Researcher: What does the binder cover on this target, the Actinomycetes protein UPF0225 protein F0U47_02400?

Modeller: It covers one face of a β-sheet. The middle is greasy, with aromatic, leucine and methionine side chains. Arginines line one side, and a loop rich in proline and leucine, with some acidic residues, borders another. Every structure and every ranking discussed here is a computed estimate, and only experiments could confirm it.

Researcher: Here are the two chains, each numbered from its first residue.
Target sequence: MARRSCPCGSGASYDACCRPLHRGDRRAATAEQLMRSRYSAFAVHDAGYLLRTWHPATRPPSLDLDPRLAWEGLEVLATEAGGPDDVNGIVEFRAHHRTGRESGVLHEVSRFRRQGEQWLYVRGRTEMSTDRHTPETQPDPGGPRA
Starting binder, 70 residues: QLTLEEELIEKFKEVFKKYGISKKFAKYFEFYDGSILLMFALKAKSEKDKEMFKELIKVYNEFVKKEEKQ

Predicted complex (target, then binder):
């Protein structure tokens, strides 16, 4: 059985990175750590962890993760607050996904809130990109001559 | 008169009506944020359904933007 890298991109193995959080041995200390652990949970199809770390006021009634949706990379772009002593946090990230031949990028700005010692996901704004980067022959450039 | 969440539900009903889906399901999507709606869009087998979920994501993002102004 091969060891796998943690999906969150930390460079550590899953067993040394996010798995202890998924098992409940540890809690995320920051909003960013929570966000990374939730990304990993999506990647390993751990819906229970996602529901347990969702703020109760915004938690979905059920969560069915499609095993054919692959998460292929995570880029954390910025954080605002969300440290160990904060009660609110914002994390901006890009997540790369693939379903069969189709791939895309999710760009999200997510808000997190700490209740007691537990960071919880609240809501996020999400943009999808389906562009393939080979735009083409565009007729009108939108320049000043028009 | 309407709360932001009630307004979200009303806008979800408008999208469902546009796509021929019963409006009674709108309140069940109140708790499905953009990441969940994205997963529905990615799983959708028809372009019509995929576009519907993309519209729901836009509606949800506007709701979140209004909420952020508080």

Modeller: The binder's contacts come from a loop at Phe31 to Asp33, then helix 3, then helix 4. In the starting design, helix 3 lies over the greasy middle, while helix 4 runs along target residues Arg123 and Arg125. This design is the first running best.

Researcher: Begin on helix 3, with lysine 43 to glutamate. What happens?

Modeller: Predicted affinity falls, so the starting design stays the running best. Lys43 rests against the target's Asp66. The mutant has no reliably placed contacts at this position, but a likely reason is charge: glutamate brings a negative group towards an acidic residue.

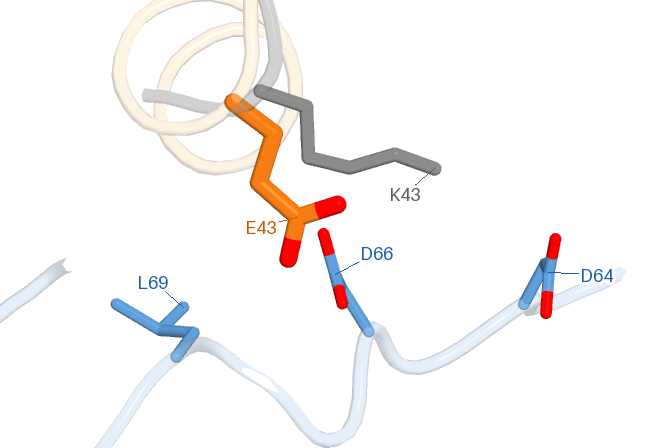
Lysine 43 to glutamate, laid onto the earlier design's pose, with the old side chain gray, the new one orange and target residues Asp64, Asp66 and Leu69 blue. Only one of the repeated predictions is pictured each time, with dashes for its possible hydrogen bonds; the text counts only contacts that most of the models share.

Researcher: And on helix 4, tyrosine 60 to proline?

Modeller: This mutant ranks lower and is not kept. Tyr60 hydrogen-bonds to the target's Arg123, which proline's side chain cannot do. Proline also tends to disrupt helices, and that may matter as much as the lost bond. The prediction does not settle on a dependable position for it.

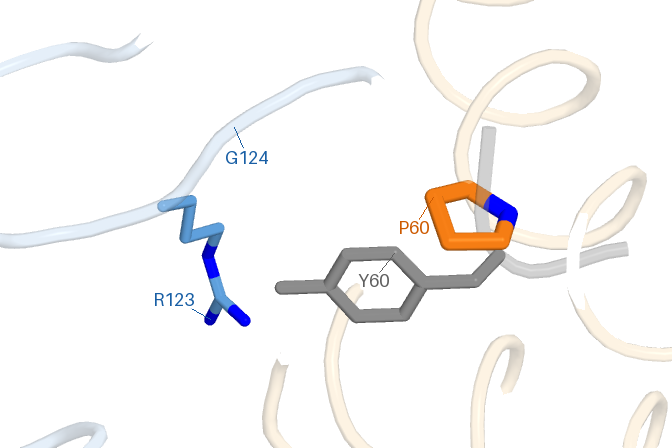
Tyrosine 60 to proline, laid onto the earlier design's pose, near target residues Arg123 and Gly124.

Researcher: Also on helix 4, lysine 54 to valine?

Modeller: There is essentially no change in predicted binding, and the running best stays as it was. Lys54 lies against the target's Met128, and the shorter valine only grazes it. That contact seems to carry little weight.

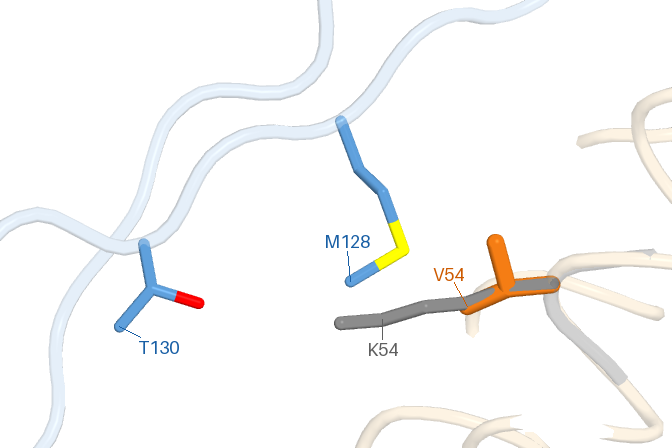
Lysine 54 to valine, near target residues Met128 and Thr130.

Researcher: In the loop, what does tyrosine 32 to glycine do?

Modeller: It is predicted to weaken binding, and it is dropped. Tyr32 sits on the target's Pro60 and Pro61. Glycine has no side chain to cover them, which probably explains the loss, although the mutant's own contacts here are too uncertain to read.

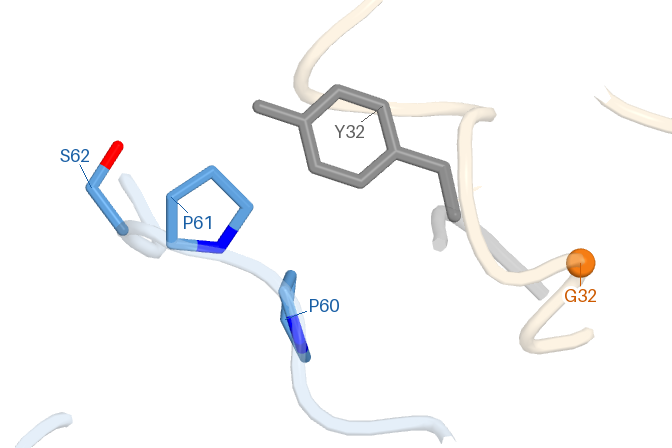
Tyrosine 32 to glycine, near target residues Pro60, Pro61 and Ser62.

Researcher: Near the end of helix 4, lysine 65 to aspartate?

Modeller: The modelled interaction gets stronger, and this mutant becomes the running best. Lys65 lies against the target's Arg125, two positive charges side by side. Asp65 keeps the contact and adds a salt bridge. The binder's Glu68 also switches its salt bridge from Arg125 to Arg111, so the two acids now serve two arginines. Opposite charges plausibly account for the gain.

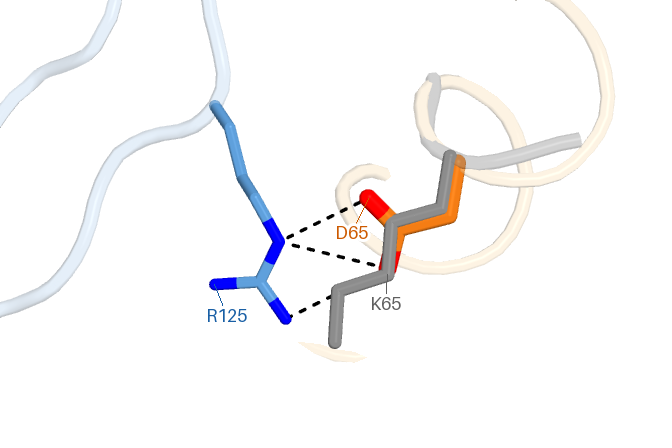
Lysine 65 to aspartate, near target residue Arg125.

Researcher: Next, a pair: phenylalanine 16 to leucine on helix 1, with glutamate 67 to valine on helix 4.

Modeller: The double mutant ranks lower and is set aside. Residue 16 has no steady contact with the target before or after. Glu67 holds a salt bridge to the target's Arg123, whereas Val67 scarcely reaches it. Tyr60 and Phe63 lose their contacts with Arg123 too, and Ser35 loses a backbone hydrogen bond to Thr126. A new salt bridge from Lys50 to the target's Glu102 does not make up for this. The lost charge pairing is the likelier cause, but the pair alone cannot prove it.

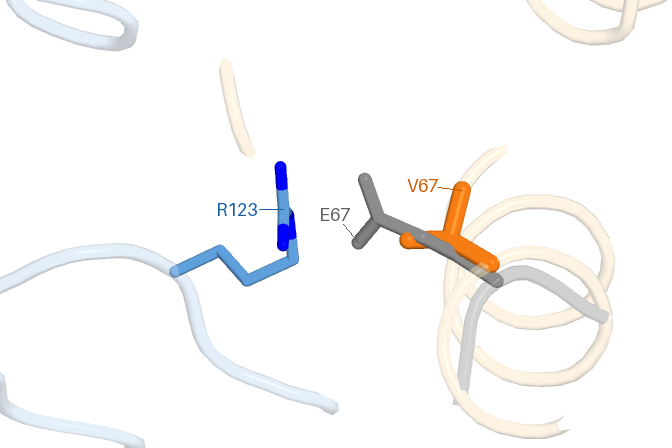
Glutamate 67 to valine, from the double mutant, near target residue Arg123.

Researcher: Asparagine 61 to lysine, again on helix 4?

Modeller: Predicted affinity falls sharply, and the running best is unchanged. Asn61 packs against the target's Arg125, and its side chain hydrogen-bonds to the backbone of Thr126. Lysine probably suffers from putting a positive charge beside an arginine. No trustworthy placement emerges for it.

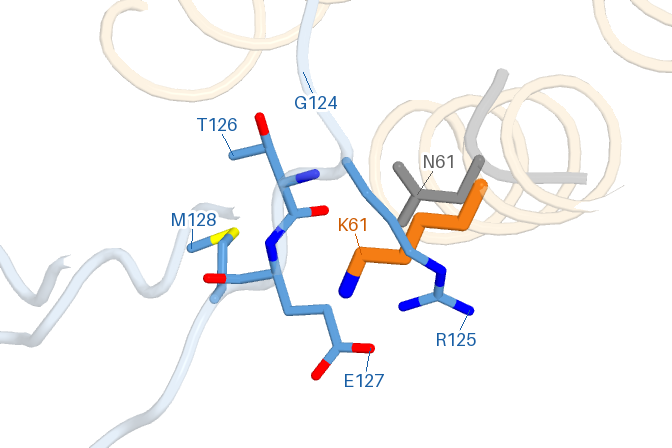
Asparagine 61 to lysine, laid onto the earlier design's pose, near target residues Gly124, Arg125, Thr126, Glu127 and Met128.

Researcher: Back to position 43, this time lysine to valine?

Modeller: This mutant ranks higher and becomes the running best. That is surprising on contacts alone: in the running best Lys43 forms a salt bridge with the target's Asp64, and Val43 gives it up to pack on Asp66. Ser35 also loses its backbone hydrogen bond to Thr126, while Asp33 no longer sits close to the like-charged Glu108. The contacts don't clearly explain the gain.

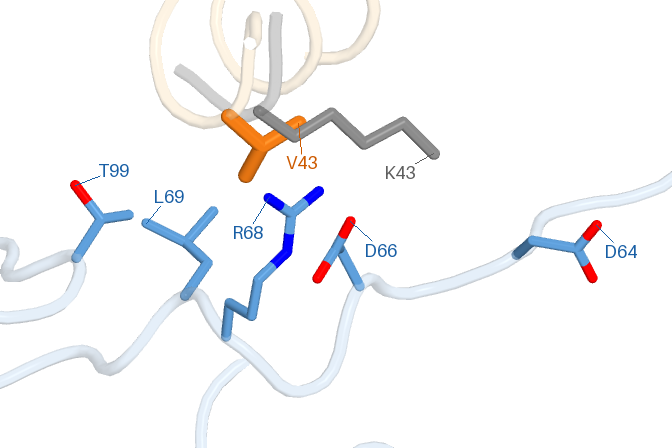
Lysine 43 to valine, near target residues Asp64, Asp66, Arg68, Leu69 and Thr99.

Researcher: What about glutamate 67 to valine by itself?

Modeller: It is predicted to weaken binding by a large margin, so Glu67 stays. The salt bridge to the target's Arg123 disappears, and Phe63 stops packing on that arginine. With no second replacement to blame, the loss belongs to this one, at least in this version of the binder. An uncharged side chain facing an arginine is a reasonable explanation.

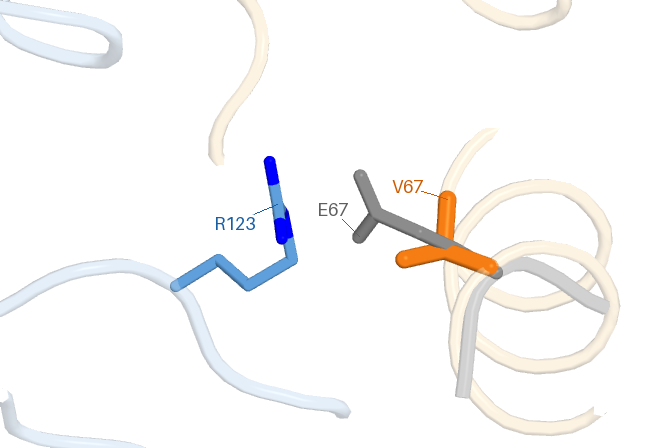
Glutamate 67 to valine as a single replacement, near target residue Arg123.

Researcher: In the loop, phenylalanine 31 to valine?

Modeller: Predicted binding is about level, and the replacement is not carried forward. Phe31 packs on the target's Pro60 and Pro61, while the smaller Val31 has no steady contact. Meanwhile Met39 trades Leu65 for Trp71, which may offset the loss.

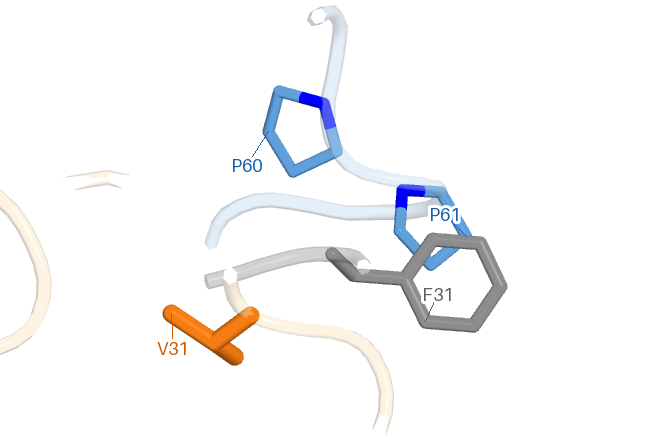
Phenylalanine 31 to valine, near target residues Pro60 and Pro61.

Researcher: Now phenylalanine 31 to leucine together with isoleucine 36 to histidine on helix 3?

Modeller: The modelled interaction gets weaker, and the running best holds. Leu31 keeps Pro61 but not Pro60. His36 touches the same target residues as Ile36 did: Trp54, Pro60 and Leu63. Leu42 even gains a backbone hydrogen bond to Thr99. Since valine at 31 costs almost nothing, suspicion falls on the polar histidine in a greasy spot, but neither replacement is tested alone here.

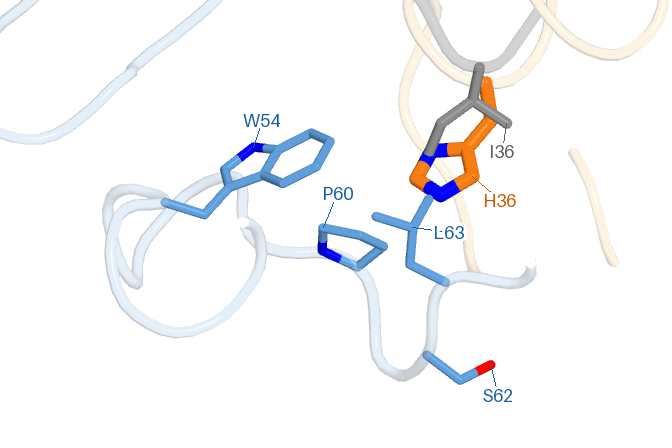
Isoleucine 36 to histidine, from the double mutant, near target residues Trp54, Pro60, Ser62 and Leu63.

Researcher: At the start of helix 3, serine 35 to phenylalanine?

Modeller: Predicted affinity rises, and this mutant is the new running best. Ser35 makes only glancing contact with the target's Trp54, Glu108, Tyr121 and Thr126. Phe35 packs on Phe42, Trp71 and Leu106, and Met39 also reaches Trp71. A large aromatic side chain plausibly suits this greasy surface better than a small polar one.

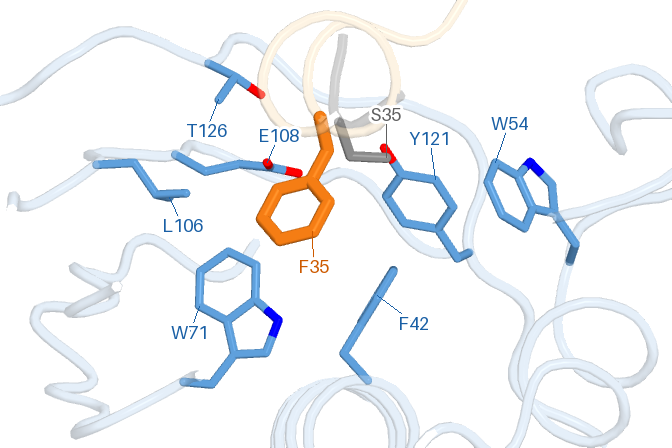
Serine 35 to phenylalanine, near target residues Phe42, Trp54, Trp71, Leu106, Glu108, Tyr121 and Thr126.

Researcher: One turn along, methionine 39 to glutamine?

Modeller: It ranks lower, so Met39 remains. Met39 packs on the target's Phe42, Leu65, Leu69 and Trp71. Gln39 keeps the two leucines and its side chain hydrogen-bonds to the backbone of Asp64, but both aromatic contacts go. Swapping a greasy side chain for a polar one probably costs more than the new bond returns.

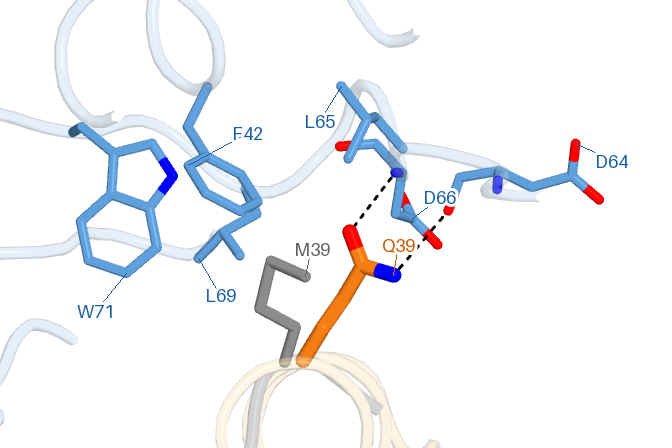
Methionine 39 to glutamine, near target residues Phe42, Asp64, Leu65, Asp66, Leu69 and Trp71.

Researcher: Where the loop meets helix 3, aspartate 33 to tryptophan with glycine 34 to histidine?

Modeller: The double mutant ranks far lower and is discarded. Asp33 hydrogen-bonds to the target's Tyr121 and packs on it and on Trp54; Gly34 only brushes Thr126. Two bulky side chains may simply not fit where a small acid and a glycine sat. The model finds no convincing arrangement for either, and their effects can't be separated.

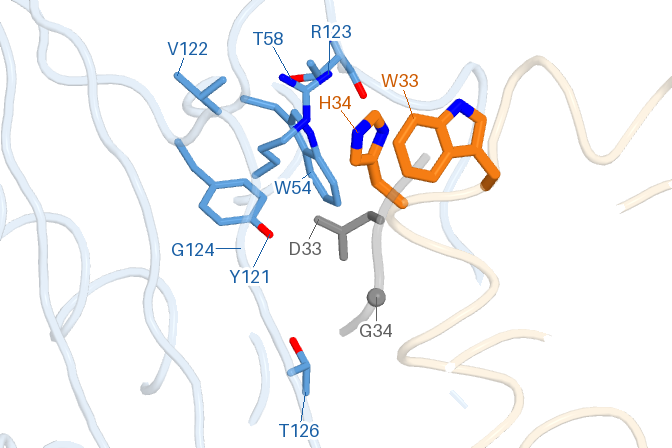
Aspartate 33 to tryptophan and glycine 34 to histidine, laid onto the earlier design's pose, near target residues Trp54, Thr58, Tyr121, Val122, Arg123, Gly124 and Thr126.

Researcher: Leucine 38 to alanine on helix 3, paired with glutamate 67 to valine?

Modeller: This pair is predicted to strengthen binding, and it becomes the running best. Val67 again loses the salt bridge to Arg123, and the contacts of Tyr60 and Phe63 with that arginine go too. Ala38 still packs on the target's Leu106 and Met128. Around it, Phe35 gains Phe93, Ala41 gains Met128 and Leu42 gains Leu106. Perhaps the smaller alanine lets its neighbours pack closer, but leucine 38 to alanine is never tested alone, so the credit stays with the pair.

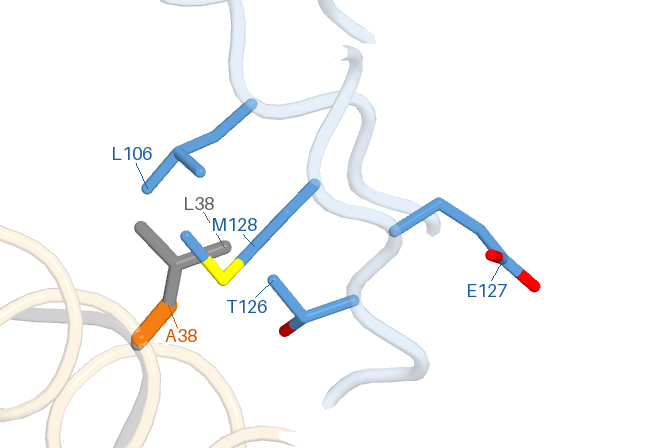
Leucine 38 to alanine, from the double mutant, near target residues Leu106, Thr126, Glu127 and Met128.

Researcher: On helix 4, isoleucine 57 to valine with glutamate 68 to aspartate?

Modeller: The prediction barely moves, and the pair is not adopted. Val57 packs on the target's Thr126 instead of Met128. Asp68 keeps the salt bridge to Arg111 and adds one to Arg123, while Val64 loses Arg125. Both replacements preserve the character of the side chain, which fits the flat result.

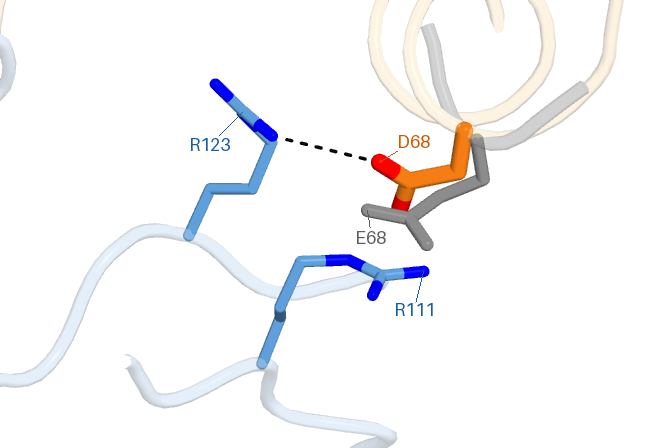
Glutamate 68 to aspartate, from the double mutant, near target residues Arg111 and Arg123.

Researcher: So which design stands at the end?

Modeller: The overall best is the mutant that brought in Ala38 and Val67. It also carries Phe35, Val43 and Asp65, and it is predicted to bind far more strongly than the starting design.
Final binder: QLTLEEELIEKFKEVFKKYGISKKFAKYFEFYDGFILAMFALVAKSEKDKEMFKELIKVYNEFVDKVEKQ

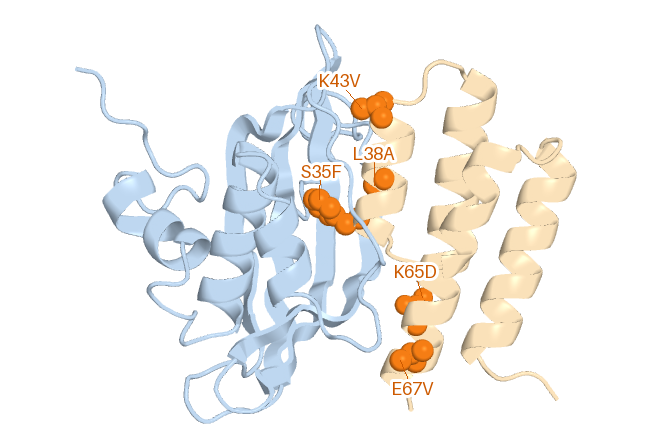
The whole final complex, with the target pale blue, the binder pale orange and the side chains that differ from the start shown as orange spheres.

Researcher: What does this target want from a binder, then?

Modeller: The predictions favor a greasy helix 3 over the middle of the sheet. Position 35 wants a large aromatic, which in the final model reaches Phe42, Trp71, Phe93, Ala95 and Leu106. Position 39 wants methionine rather than glutamine, and 36 probably wants to stay greasy. Position 43 favors valine over lysine and disfavors glutamate near Asp66.

Helix 4 needs acids facing the arginines: aspartate at 65 for Arg125, and glutamate or aspartate at 68 for Arg111. Asparagine 61 is worth keeping, and lysine there is best avoided, as is proline at 60. Position 67 depends on context: valine is costly alone, yet sits in the best design alongside alanine 38.

In the loop, keep Asp33 and Gly34 as a unit, since replacing both is predicted to be very costly. Tyrosine is favored over glycine at 32, while position 31 tolerates valine.